User: A phenylalanine sits among charged side chains on the beta sheet of acylphosphatase, the target of this nanobody.

The target sequence is: MAAARRIGGGIAKELISVDFEVFGRVQGVFFRKYTKKKATELNLVGWVKNTDMNTVVGQVQGEKSNISTMKQWLKHTGSKRSHIDRCEFKNENKITSLTFASFDIVK

The starting nanobody is: QVQLQESGGGLVQAGGSLRLSCATSTHLSNLYRVAWFRQAPGKEREFVAVLLLDDGYTDYANSVKNRFTISRDNAKNTVYLQMNSLKPEDTAVYYCAAELKGYSFGEGLTLKNWGQGTQVTVSS

Co-folded model of the target and the binder:
């Protein structure tokens, strides 16, 4: 229950899983650390890592409204020193349960 | 699966230019991205450039930005790396690699389709 919170007071909770890839000046600028911070503030779980192609990839899971907020942050905000050229989202779908305990930076 | 073949490497003096080609065994419209990497002796393989095939987005390693240009010719199923203002530090084996459309991030972003490489040697 700690990872899933009610929105609007109803009993229906919609959990979303989505993969992301962020392009631009996003490595060496604390992007992964800020992604973990933002995801944690939004009660989201998953993972994030740097790729060998100058991008940042990951997966984020959680309540639909918080996922929407996270997607906006990944598209338009990022870390203070970053510059986001584009963000791609893939494999967005409803899930019945979270498959991670926290949001972590991976290698 | 897709087969990739690099060509166009060789010996060139510093300040010179070369164009590498990456011929693919499939229409470029079947690919999500093509990237160039390079590996100098005793060093890890490093990213050089990437082209996303749907809309032409490109990105470059800082060390080659403004000197190298990645491009494509759909009719020839070929991706190019134009290398200008070459430096001795650009000496390496250059590889192209490709990602088919429909991949999943869950498989990781290790590109599965690699060419055999072409040697570029830049003399001072």
């Amino acid at each position: 229950m700690a990872a899933a919170r009610r929105i609007g007071g109803g009993i229906a909770k919609e959990l979303i899983s989505v993969d992301f890839e962020v392009f631009g000046r996003v490595q060496g600028v604390f992007f992964r650390k800020y992604t973990k911070k933002k995801a944690t503030e939004l009660n989201l779980v998953g993972w994030v890592k740097n790729t060998d192609m100058n991008t940042v990839v990951g997966q984020v899971q959680g309540e639909k409204s918080n996922i929407s907020t996270m997607k906006q942050w990944l598209k338009h905000t990022g870390s203070k020193r970053s510059h986001i050229d584009r963000c791609e989202f893939k494999n967005e779908n409803k899930i019945t349960s979270l498959t991670f305990a926290s949001f972590d930076i991976v290698k | 699966q897709v087969q990739l073949q690099e060509s166009g490497g060789g010996l060139v003096q510093a300040g010179g230019s070369l164009r590498l080609s990456c011929a693919t065994s499939t229409h470029l419209s079947n690919l999500y991205r093509v990237a160039w990497f390079r590996q100098a002796p005793g060093k890890e393989r490093e990213f050089v450039a990437v082209l996303l095939l749907d809309d032409g987005y490109t990105d470059y390693a800082n060390s080659v930005k403004n000197r190298f240009t990645i491009s494509r010719d759909n009719a020839k199923n070929t991706v190019y790396l134009q290398m200008n203002s070459l430096k001795p530090e650009d000496t390496a084996v250059y590889y192209c690699a490709a990602e088919l459309k429909g991949y999943s991030f869950g498989e990781g972003l290790t590109l599965k389709n690699w060419g055999q490489g072409t040697q570029v040697t830049v003399s001072s």

How do they meet?

Model: All structures and binding outcomes here come from computation, not laboratory measurement. Numbering is sequential along each chain, with no antibody scheme. That phenylalanine, target Phe23, lies against Leu52 and Tyr57 of the binder's CDR2. In CDR3, Phe105 covers target Asp19, Phe20, Glu21 and Lys90. CDR1's Arg33 pairs with target Glu21, and framework Phe37 and Phe47 rest on target Met53.

User: What does p.Val50Leu do in CDR2?

Model: It makes a better predicted binder and becomes the running best. Valine has no lasting contact with the target, whereas leucine reaches target Phe23. The extra carbon probably helps close a hydrophobic gap beside the ring.

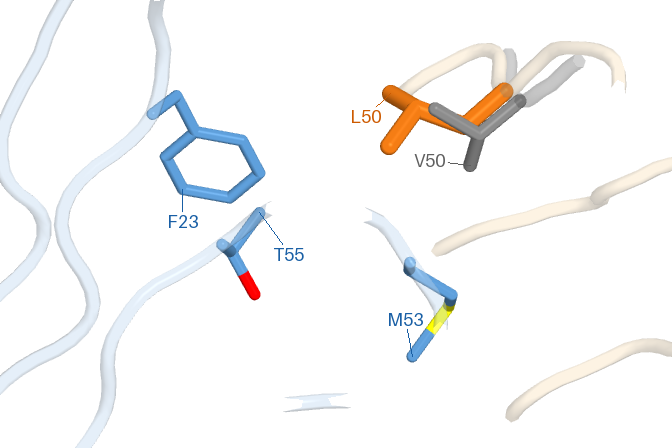
The p.Val50Leu site with target Phe23, Met53 and Thr55, showing the old side chain in gray, the new in orange and target residues in blue. In every panel, a dashed line is a polar contact in that particular model; the text goes by what most predictions agree on, which may be fewer bonds.

User: What about adding p.Asp55Ser + p.Lys112Arg?

Model: The pair outperforms the running best in silico and is carried forward. In CDR2, Asp55's salt bridge to target Arg86 gives way to a serine that only grazes Arg86 and Glu88. In CDR3, Arg112 forms a salt bridge to target Asp52 that lysine lacks. Binder Tyr32 also gains a hydrogen bond to target Glu21, and some packing shifts. Neither mutation can be credited alone.

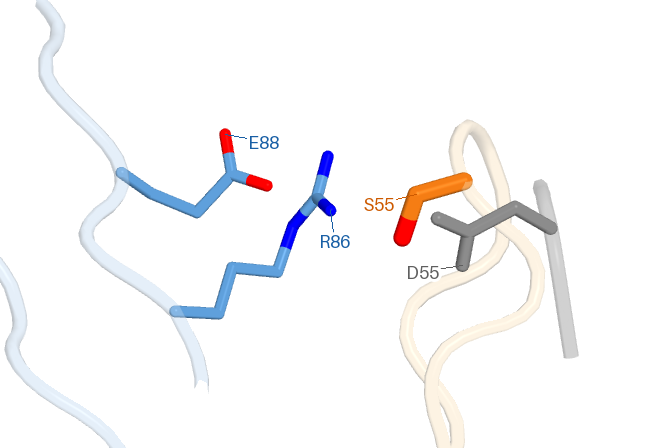
The p.Asp55Ser site with target Arg86 and Glu88.

User: How does p.Arg112Asn compare?

Model: It is computed to be about neutral, so the running best stays. The short, uncharged asparagine loses the salt bridge to target Asp52, which suggests that this pairing contributes little.

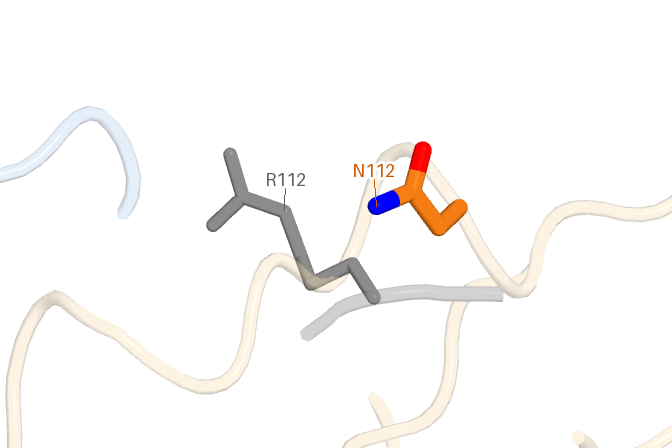
The p.Arg112Asn site, with the old binder laid onto the new pose and no target residue close enough to draw.

User: And p.Tyr57Trp + p.Phe105Gly?

Model: This mutant is a far poorer predicted binder and is dropped. It has no reliable pose, so its contacts are unknown. In the running best, Tyr57 lies against target Phe23, Asp85 and Arg86 and hydrogen-bonds to Asp85, while Phe105 covers a broad patch of sheet. Enlarging one ring, deleting the other, or both could be responsible.

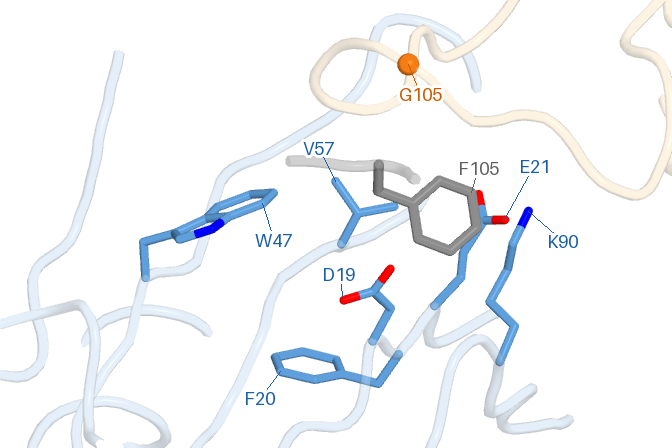
The p.Phe105Gly site, with the mutant laid onto the earlier pose, beside target Asp19, Phe20, Glu21, Trp47, Val57 and Lys90.

User: What happens with p.Leu52Met + p.Arg112Gly?

Model: The combination is computed to be unfavorable and is not kept. Leu52 touches target Phe23 and Glu88, but methionine retains only Phe23. Glycine gives up the bridge to target Asp52, while binder Tyr32 gains a hydrogen bond to target Glu88. Since asparagine is tolerated at 112, the methionine is suspect, though glycine could also loosen CDR3.

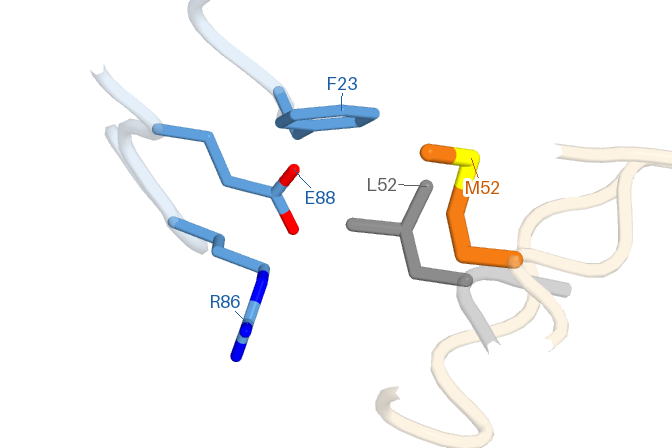
The p.Leu52Met site with target Phe23, Arg86 and Glu88.

User: Where does p.Arg112His land?

Model: It performs about level with the running best in silico, and arginine stays. Histidine also loses the bridge to target Asp52, further evidence that the bridge is dispensable.

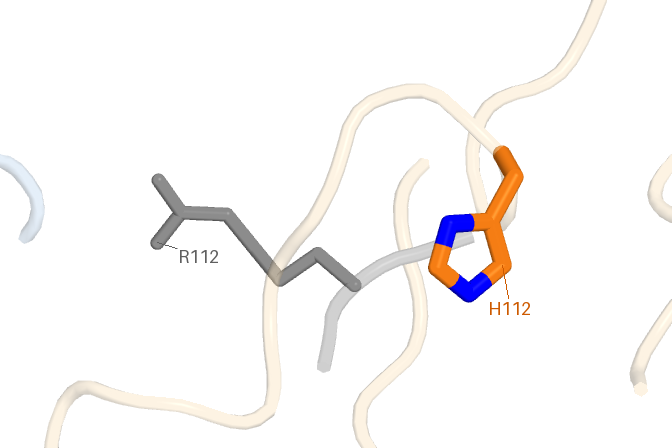
The p.Arg112His site, with the old binder laid onto the new pose and no target residue within drawing range.

User: What comes of p.Leu52Arg?

Model: A far poorer predicted binder results, and leucine stays. No trustworthy pose emerges. Arginine might seem a partner for target Glu88, but it replaces a hydrophobic contact on target Phe23 with a long, charged group near target Arg86, plausibly a poor fit.

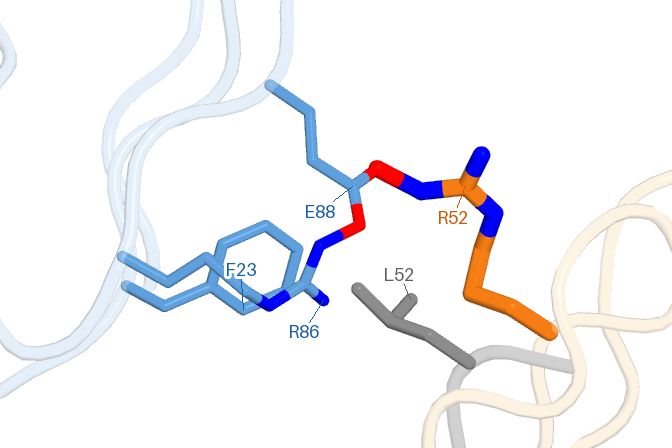
The p.Leu52Arg site with target Phe23, Arg86 and Glu88.

User: How does p.Gly102Ser fare in CDR3?

Model: It is computed to be favorable and joins the running best. Glycine only brushes target Lys90 and Asn91, and serine makes no persistent contact. However, neighboring binder Lys101 gains a backbone hydrogen bond to target Lys90. Serine is less flexible than glycine and may steady the loop in a suitable shape.

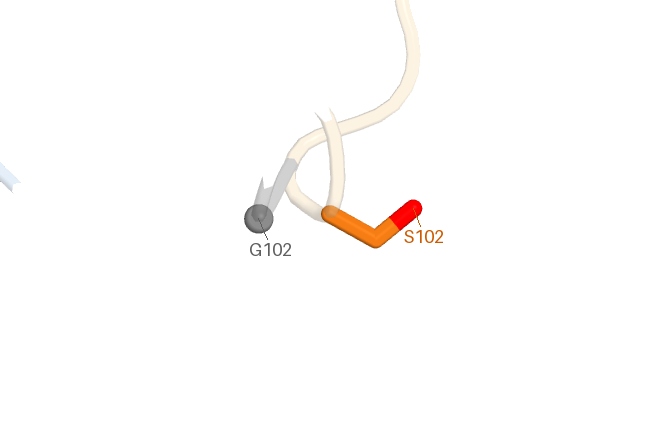
The p.Gly102Ser site, with no target residue near enough to draw.

User: What is the effect of p.Phe105Asn?

Model: It underperforms badly in silico and is discarded. The phenylalanine spans target Asp19, Phe20, Glu21, Val57, Glu88 and Lys90, and asparagine holds none of them. Binder Lys101 loses its new hydrogen bond, and Tyr32 switches from target Glu21 to Glu88. Although the patch is rich in charges, its side-chain carbons apparently suit a broad ring better than a small amide.

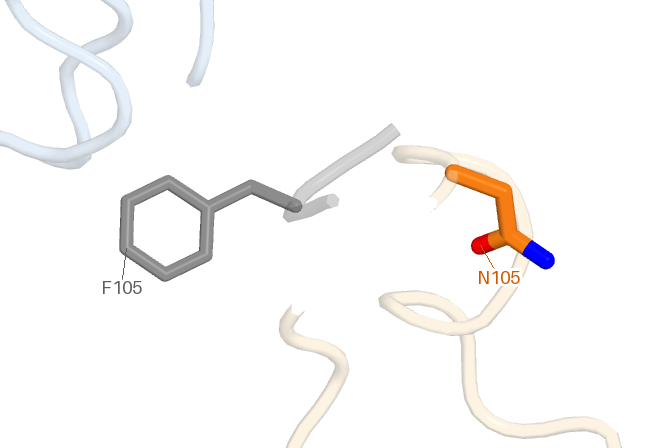
The p.Phe105Asn site, with the old binder laid onto the new pose and no target residue close enough to draw.

User: And the reversion p.Leu50Val?

Model: The mutant is a poorer predicted binder, so leucine remains. Position 50 loses target Phe23, and new packing between binder Tyr32 and target Glu88 does not appear to compensate. Leucine's advantage holds in this later background too.

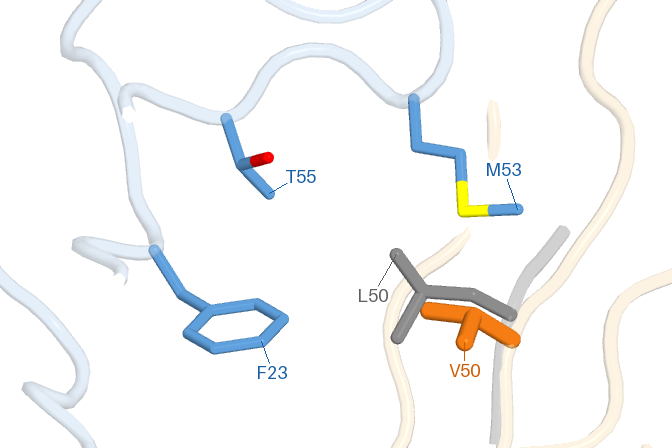
The p.Leu50Val site with target Phe23, Met53 and Thr55.

User: What does p.Ser55Phe give?

Model: It is computed to be strongly unfavorable and is left behind. Phenylalanine lies against target Arg86 and Glu88, which serine scarcely reaches, and binder Ala35 picks up target Met53. But binder Leu52 and Phe105 both lose target Glu88. The bulky ring may be disturbing its neighbors' fit, so an added contact need not be a gain.

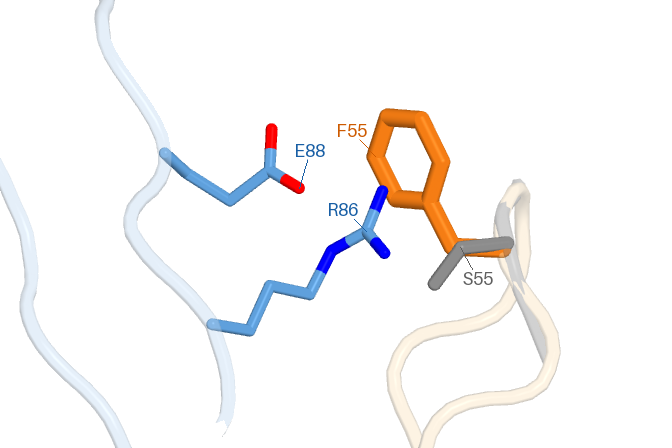
The p.Ser55Phe site with target Arg86 and Glu88.

User: What about p.Leu50Val + p.Arg112Lys?

Model: Together they underperform in silico, and neither is kept. The binder loses position 50's contact with target Phe23 and position 112's bridge to target Asp52, while Tyr32 again meets target Glu88. Valine alone is also unfavorable in the predictions, so it could account for the drop.

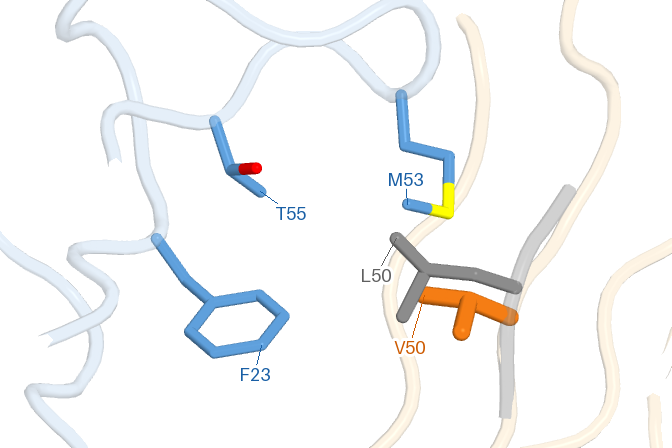
The p.Leu50Val site in the double mutant, with target Phe23, Met53 and Thr55.

User: How does p.Phe105Ser do?

Model: Predicted binding is far poorer, and phenylalanine stays. Serine makes only glancing contact with target Asp19 and Asn91. Like asparagine, it seems too small to cover the ring's patch.

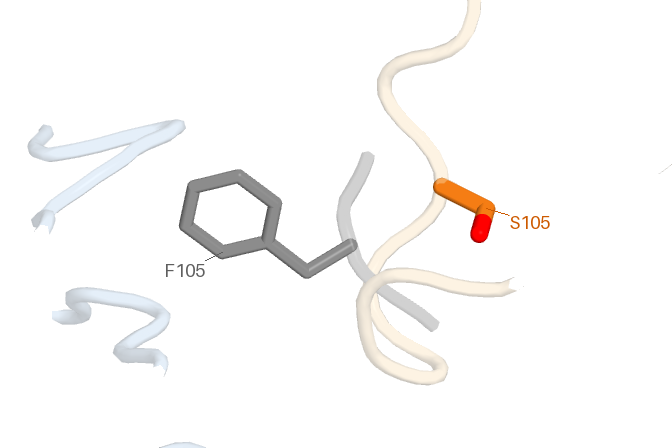
The p.Phe105Ser site, with the old binder laid onto the new pose and no target residue within drawing range.

User: And p.Phe105Gly on its own?

Model: It too underperforms by a wide margin in silico and is dropped. The ring's contacts vanish, and hydrogen bonds from binder Tyr32 and Lys101 change as they do with asparagine. This loss could explain the earlier double mutant's result, leaving tryptophan at 57 unjudged.

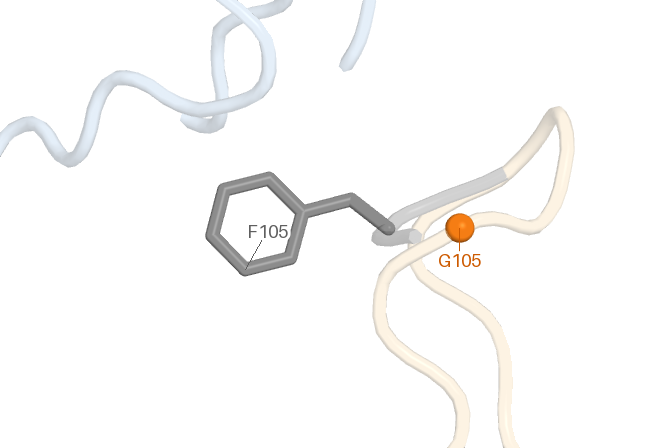
The lone p.Phe105Gly mutation, with the old binder laid onto the new pose and no target residue near enough to draw.

User: What happens with p.Leu52Gly?

Model: The mutation is computed to be highly unfavorable and is not adopted. Glycine loses target Phe23 and Glu88. Binder Ser55 settles against target Arg86, and a close approach of like charges, binder Asp59 and target Asp85, disappears, but neither offsets the loss. Alongside arginine and methionine, this suggests that the spot suits a compact hydrophobic side chain.

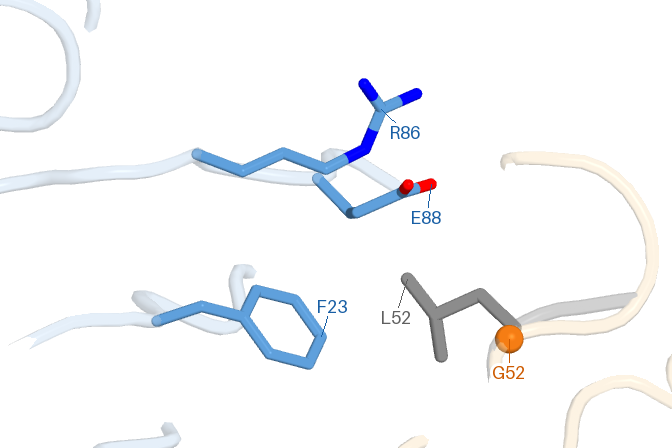
The p.Leu52Gly site with target Phe23, Arg86 and Glu88.

User: How does p.Leu50Ile compare?

Model: It is a much poorer predicted binder, so leucine stays. Isoleucine touches target Met53 instead of Phe23, while binder Phe105 loses target Glu88 and Leu109 loses target Thr51. Isoleucine matches leucine in size but, like valine, branches next to the backbone, which may keep it from reaching Phe23.

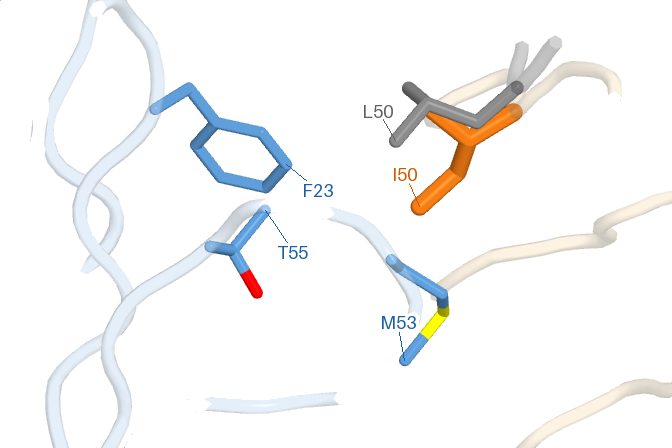
The p.Leu50Ile site with target Phe23, Met53 and Thr55.

User: Which design is best overall?

Model: The one carrying p.Val50Leu + p.Asp55Ser + p.Gly102Ser + p.Lys112Arg. It far outperforms the start in silico, with a confidently predicted interface.

Its sequence is: QVQLQESGGGLVQAGGSLRLSCATSTHLSNLYRVAWFRQAPGKEREFVALLLLDSGYTDYANSVKNRFTISRDNAKNTVYLQMNSLKPEDTAVYYCAAELKSYSFGEGLTLRNWGQGTQVTVSS

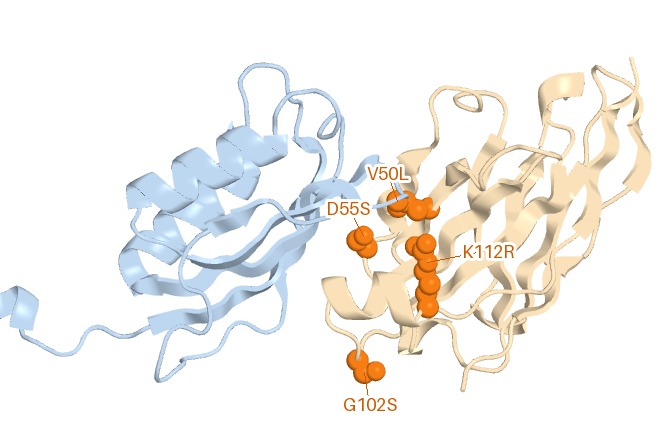
The final complex, with the target in pale blue, the binder in pale orange and side chains that differ from the start as orange spheres.

User: So what does this target want from a binder?

Model: The predictions favor hydrophobic cover on two patches: leucines at binder 50 and 52 against target Phe23, and phenylalanine at 105 across the sheet around target Glu21 and Lys90. They also favor serine over glycine at 102, and serine over phenylalanine at 55. Position 112 accepts arginine, asparagine or histidine.

Binder Tyr57 on target Phe23 and Asp85, Tyr32 and Arg33 on target Glu21, and Phe37 and Phe47 on target Met53 round out the core of the modelled interface, though none is tested alone. The predictions argue against valine or isoleucine at 50, arginine or glycine at 52, a bulky ring at 55, and small residues at 105.